# Tuning a nanobody against a YlbF family regulator

The target is a YlbF family regulator from the Patescibacteria group.

Target sequence: MTKMTKREKISLLLTLKGEFTENLENIEGFAKDSYDSILLALHPKEKQTVESLTDFTTRFITVAKKYITEEYELRLKTFTHEDLDAQIAYYASGADKKELLITEQMLKIRERFRFETYSPYFDTSAFSRSTCGGCGCRGDDD

Starting nanobody, numbered sequentially along the chain: DVQLVESGGGLVQPGGSLRLSCAASESLSFLRTMAWYRQGPGEQRELVAVIFGFDFTSYADSVKGRFTISRDNAKNMVYLLMSNLRPEDTAVYYCNRSPRGPWGQGTQVTVSS

Here is the predicted structure of the unmutated complex.
Amino acid sequence: MTKMTKREKISLLLTLKGEFTENLENIEGFAKDSYDSILLALHPKEKQTVESLTDFTTRFITVAKKYITEEYELRLKTFTHEDLDAQIAYYASGADKKELLITEQMLKIRERFRFETYSPYFDTSAFSRSTCGGCGCRGDDD
Amino acid sequence: DVQLVESGGGLVQPGGSLRLSCAASESLSFLRTMAWYRQGPGEQRELVAVIFGFDFTSYADSVKGRFTISRDNAKNMVYLLMSNLRPEDTAVYYCNRSPRGPWGQGTQVTVSS
Repeated sequence: MTKMTKREKISLLLTLKGEFTENLENIEGFAKDSYDSILLALHPKEKQTVESLTDFTTRFITVAKKYITEEYELRLKTFTHEDLDAQIAYYASGADKKELLITEQMLKIRERFRFETYSPYFDTSAFSRSTCGGCGCRGDDD
Repeated sequence: DVQLVESGGGLVQPGGSLRLSCAASESLSFLRTMAWYRQGPGEQRELVAVIFGFDFTSYADSVKGRFTISRDNAKNMVYLLMSNLRPEDTAVYYCNRSPRGPWGQGTQVTVSS
């Protein structure tokens, strides 16, 4: 039987997590959609200083490939086969997806904690995005 | 082309919460930009929230601190968690990858006492 290499396990893991892996065939389209949304999100006066689509697309592609590669190589250097097998088993089981079933309720619990703890000193409503999406925007608690 | 279907709208009292969902017909890349828009009665469609690559987010001033956009790429889903809803949030809500369309049917949110 052919055993999977670490590279193959990392690719499977990233696919199970729903993260971008080797599927970069429409990266120019991603850049264009991002650019269009930036233009719409900006106030009209700010649009005059936006770089060209060509320049943005070039930068988007360059930076995306760099950081996707860096994350991949970090996993390759860091995890053993046993580590990767455990991670694959976790995501293949659907356990991560069960956490999503309670995501909204968990976010509300954290909003209450932030309000009760910190509202005397900070406007806690300004942070509901980061804690609702999780610190680092993964959709659950850290 | 990615097909997008909005759901989760409904009637809610002021101060209430709703979570809107947007189902995509194919895999959502972590690098793909997705956004929520809304169109109130007699109004132009406006951007509400954007989630960019690597989950950088931006919000319209009128919803900052109350709405949260998020996504689950493994499920091909984008979400809009709306909190502390106000009557002026009443609108048809749409998700899309591009502000140019095409647009789905959207999902109606009605905030009324």

Every structure and binding outcome here is computed, not measured.

## 1. S58→Y

Q: Is S58→Y a predicted downgrade from the parent, our running best?

A: No, essentially a lateral move. In CDR2, serine has no steady contact, while tyrosine rests against target A41 and hydrogen-bonds to its backbone. The pose shifts without a clear benefit, so the parent stays.

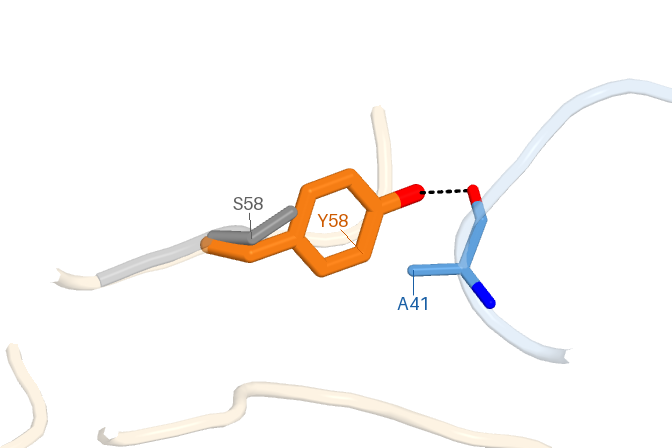
S58→Y near target A41, with the old binder laid onto the new pose (old side chain gray, new orange, target blue). Each close-up shows one of several predicted models, with close polar atoms joined by dashes; the text follows the consensus of the predictions, so the two can differ.

## 2. R32→W + V50→Q + P99→F

Q: Might this variant be expected to bind more poorly?

A: Yes, poorer binding is expected. In the parent, CDR1's R32 forms a salt bridge with target D33, CDR2's V50 grazes target S37, and CDR3's P99 lies against target D36 and L40. The bulkier variant has no reliable pose, leaving the culprit unknown.

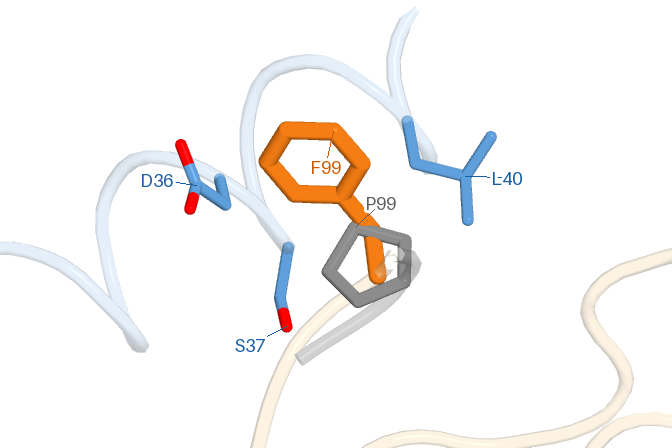
P99→F by target D36, S37 and L40, with the variant laid onto the parent's pose.

## 3. R32→P + S98→T + R100→G

Q: Is the predicted effect on affinity enhancing, neutral or detrimental?

A: Strongly detrimental. The arginines' salt bridges to target D33 and D36 are given up, and CDR3's S98, which brushes both aspartates, gains a branch. No convincing pose emerges. Proline and glycine may also disturb the loops.

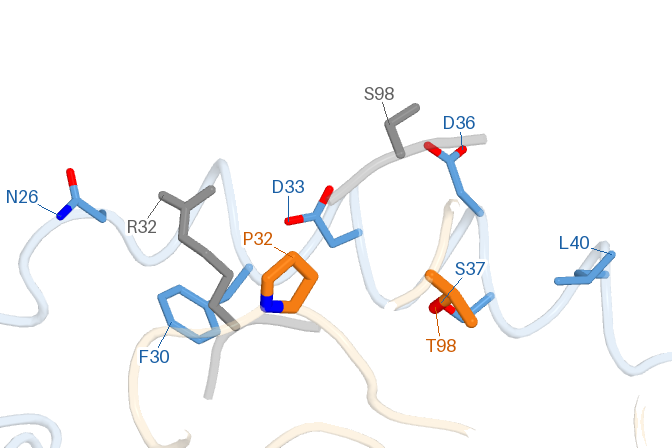
R32→P and S98→T near target F30, D33, D36 and S37.

## 4. S29→N + F30→W + S58→Y

Q: What is the predicted effect on binding?

A: Positive. In CDR1, N29 keeps serine's contacts with target F20 and F30 and adds E19. The binder's F30 only skimmed target F20, whereas W30 hydrogen-bonds to target E19, including through the backbone, and meets I68. Y58 again engages target A41. Since S58→Y alone was neutral, the CDR1 pair probably matters. This becomes the parent.

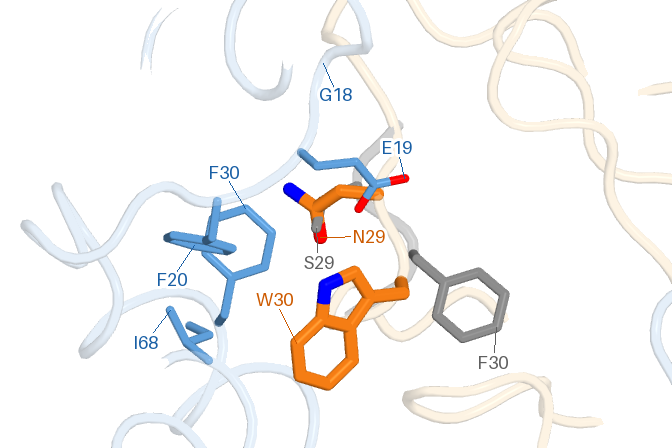
S29→N and F30→W by target E19, F20, F30 and I68, with the old binder laid onto the new pose.

## 5. R100→K

Q: Does R100→K compromise predicted binding?

A: Yes, it does. Lysine keeps this CDR3 position's salt bridge to target D36, but the pose shifts, and binder W30 loses its backbone hydrogen bond to target E19 and its contact with I68. Preserving the charge is apparently not enough.

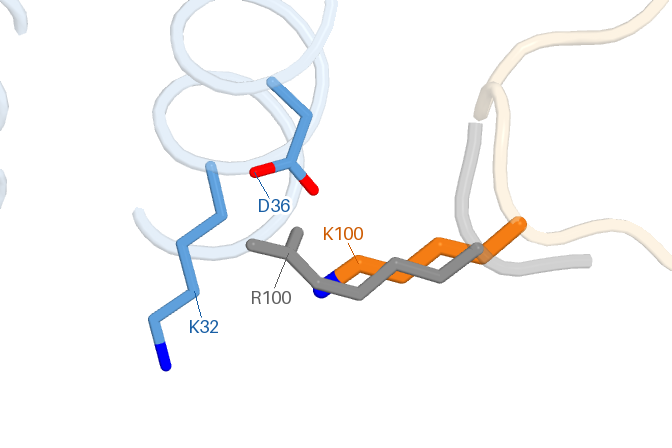
R100→K beside target K32 and D36.

## 6. R97→V

Q: Should R97→V count as a predicted downgrade?

A: Yes, a downgrade. CDR3's R97 lies against target D33, which the short, nonpolar valine hardly reaches. The binder's R32 loses its salt bridge, and W30 loses the same contacts as in variant 5. A long, positive side chain seems to suit this acidic spot.

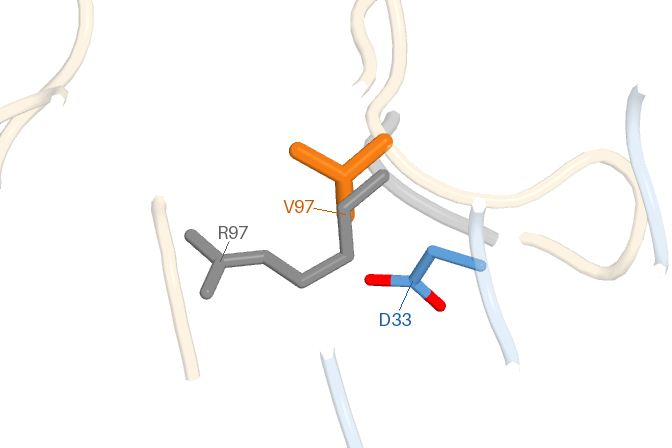
R97→V beside target D33.

## 7. R32→Y + F52→I + R100→L

Q: Would we expect this variant to bind more poorly?

A: Yes, much poorer binding is expected. It removes the arginines paired with target D33 and D36, along with the CDR2 ring covering target S37 and I38. With no trustworthy pose, these losses cannot be separated.

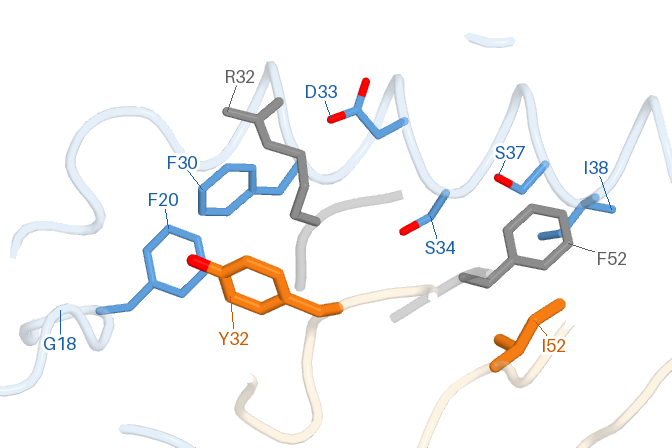
F52→I and R32→Y near target F30, D33, S37 and I38.

## 8. R32→S

Q: How does R32→S classify for predicted affinity: enhancing, neutral or detrimental?

A: Enhancing. Serine gives up the salt bridge to target D33 but still touches target F30. The pose shifts, and binder T33 now reaches target D33. A small side chain may let CDR1 settle better, and the salt bridge proves dispensable in the model. This is the new parent.

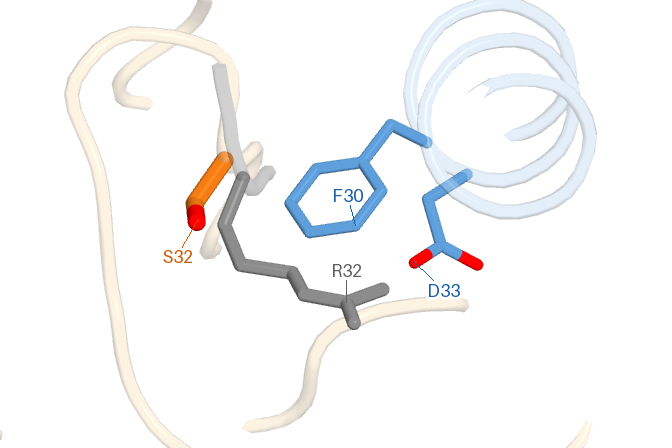
R32→S beside target F30 and D33.

## 9. L31→I

Q: What does L31→I do to predicted binding?

A: Negative. CDR1's L31 nestles against target F20 and F60. Isoleucine keeps both and adds target F30, but the binder shifts, and its framework K75 leaves target L100 and T103. Branching nearer the backbone may fit this aromatic patch less well.

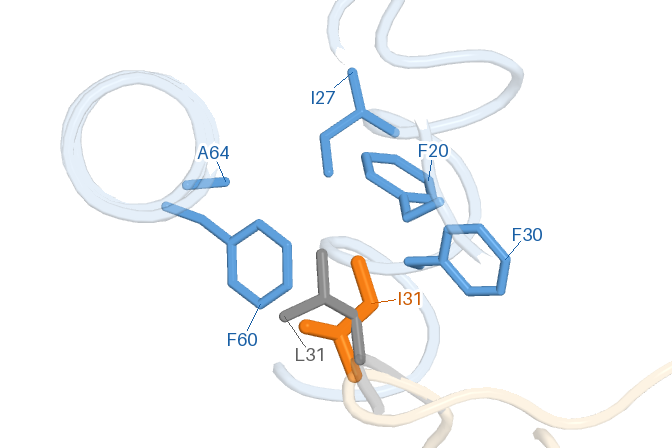
L31→I among target F20, F30 and F60.

## 10. S27→K + R100→N + G101→A

Q: Is this variant predicted to compromise binding?

A: No, it's an improvement. In CDR1, K27 reaches target G18, where serine had no steady partner. In CDR3, R100 was pairing with target D33 and D36 but sat near the like-charged target K32. Neutral N100 hydrogen-bonds to D36, as S98 now does too. Position 101 has no steady contact before or after. Relief of repulsion may help, though no substitution is isolated. All three carry forward.

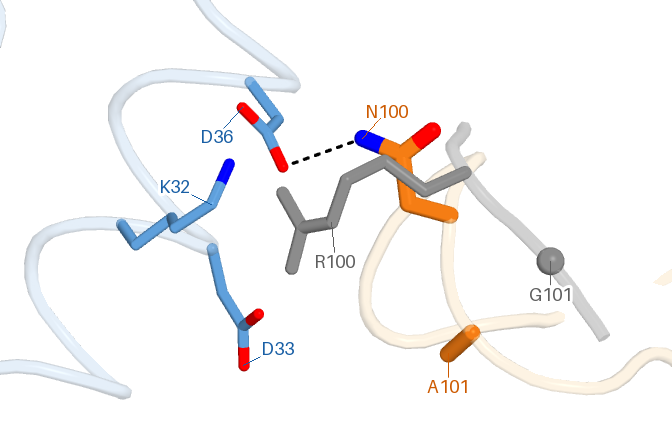
R100→N and G101→A near target K32, D33 and D36.

## 11. N29→H + T33→Q + F52→Y

Q: Is this a predicted downgrade from the parent?

A: Yes, a large one. The parent's N29 meets target E19, F20 and F30, its T33 meets D33 and S34, and its F52 covers S34, S37 and I38. Each replacement is larger, so crowding is plausible, but there is no dependable pose to check.

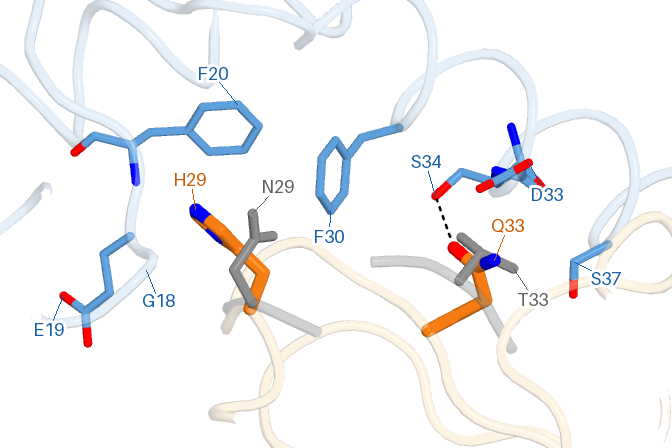
N29→H and T33→Q near target E19, F20, F30, D33 and S34.

## 12. K27→S + N29→S + Y58→N

Q: Might this combination be expected to bind more poorly?

A: Yes, far poorer binding is expected. S27 loses target G18, S29 only grazes target F20 and F30, and N58 gives up the hydrogen bond to target A41. Binder W30 also loses its backbone bond to target E19. The shorter side chains seem to loosen the CDR1 and CDR2 contacts together.

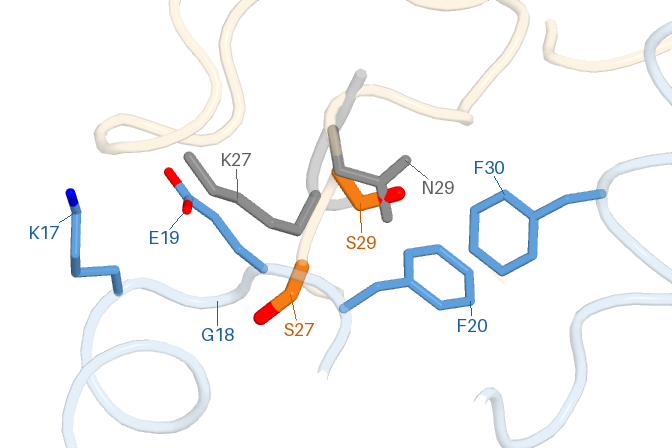
N29→S and K27→S near target G18, E19, F20 and F30.

## 13. L31→F + F52→L + S98→I

Q: For modelled affinity, is this enhancing, neutral or detrimental?

A: Heavily detrimental. It enlarges the leucine facing target F20 and F60, removes the ring over target S34, S37 and I38, and drops the hydroxyl available to target D36. No credible pose results, so the blame cannot be assigned.

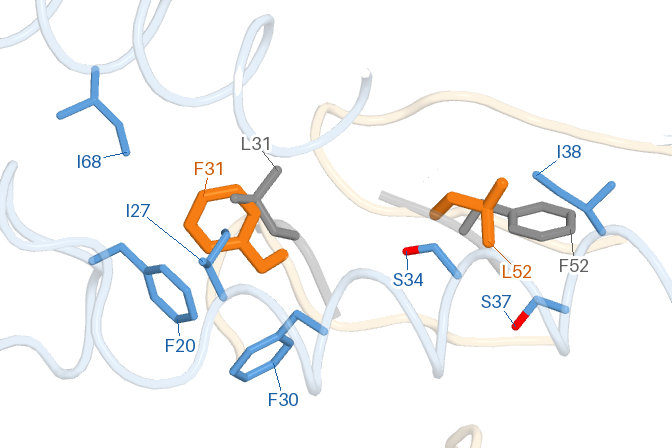
L31→F and F52→L near target F20, S34, S37 and I38.

## 14. A35→S + Y58→V + R97→Y

Q: How is binding predicted to change?

A: Negatively, and by a lot. CDR1 position 35 only brushes target S37 either way. V58 loses the hydrogen bond to target A41, Y97 loses arginine's salt bridge to target D33, and binder S98 lets go of target D36. These polar losses may explain the drop.

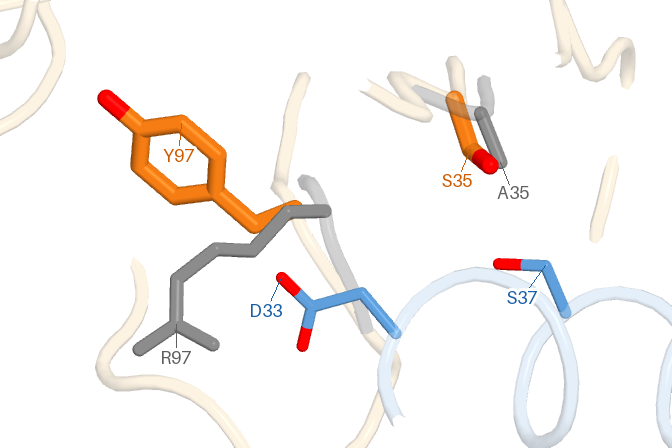
R97→Y and A35→S beside target D33 and S37.

## 15. A35→S + F54→I + Y58→M

Q: Does this variant compromise modelled binding?

A: Yes, it does. S35 again skims target S37. In CDR2, I54 loses phenylalanine's contact with target Y67, while M58 touches target A41 and L42 without tyrosine's hydrogen bond. The shifted pose also brings binder K75 near the like-charged target R110 and breaks W30's backbone bond to target E19.

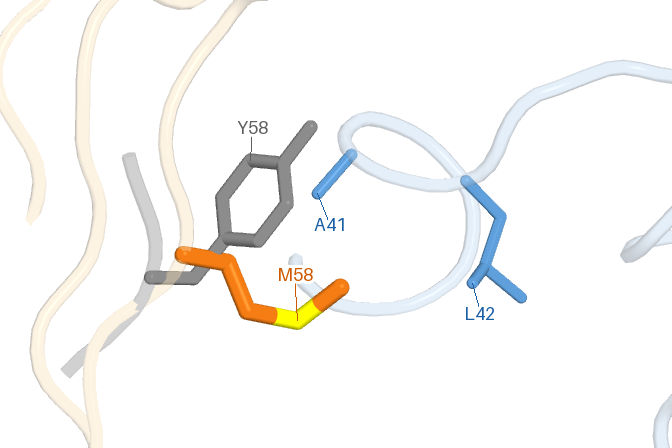
Y58→M beside target A41 and L42.

## 16. L31→I

Q: On the current parent, is L31→I a predicted downgrade?

A: Yes, a large one. Isoleucine again adds target F30 to leucine's F20 and F60 contacts, but binder W30 loses its backbone bond to target E19, and K75 leaves target L100. The local gain seems to cost the wider fit.

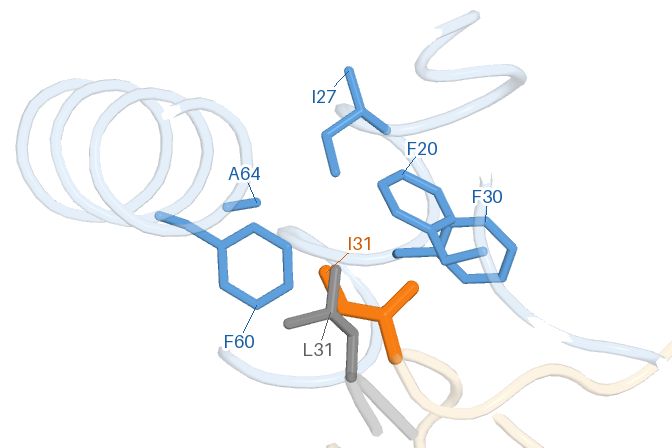
L31→I among target F20, I27, F30, F60 and A64.

## What this target wants

The best design is variant 10, carrying S27→K + S29→N + F30→W + R32→S + S58→Y + R100→N + G101→A. Its predicted binding is far better than the start's, with moderate confidence in the interface.

Final sequence: DVQLVESGGGLVQPGGSLRLSCAASEKLNWLSTMAWYRQGPGEQRELVAVIFGFDFTYYADSVKGRFTISRDNAKNMVYLLMSNLRPEDTAVYYCNRSPNAPWGQGTQVTVSS

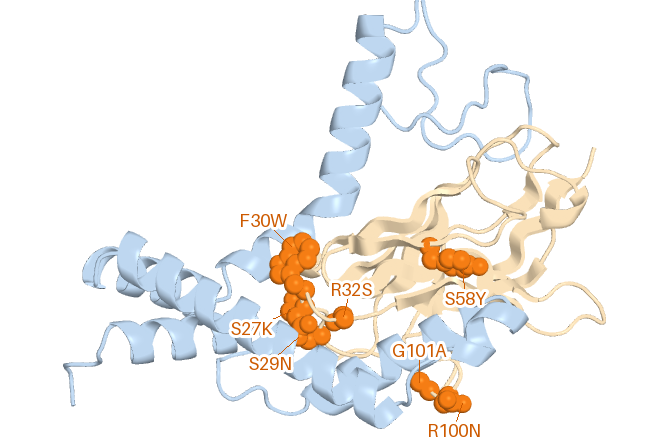
The final complex, with the target pale blue, the binder pale orange and changed side chains as orange spheres.

In CDR1, the predictions favor K27, N29 and W30 along the target's G18–F20 loop, leucine at 31 against target F20 and F60, and a small serine at 32. Several variants with weaker predicted binding lose W30's backbone bond to target E19.

In CDR2, they favor aromatic rings: F52 over target S34, S37 and I38, F54 against Y67, and Y58 at A41. These were only replaced in combinations, and adding Y58 alone was neutral. The binder's framework Y37 and L47, never varied, cover target L40.

In CDR3, they favor positive R97 at target D33, with neutral hydrogen-bonding S98 and N100 at D36, near the target's positive K32.

The substitutions most clearly disfavored are isoleucine at 31, valine at 97 and lysine at 100. An extra contact or a preserved salt bridge is no guarantee of better predicted binding when the whole pose can move.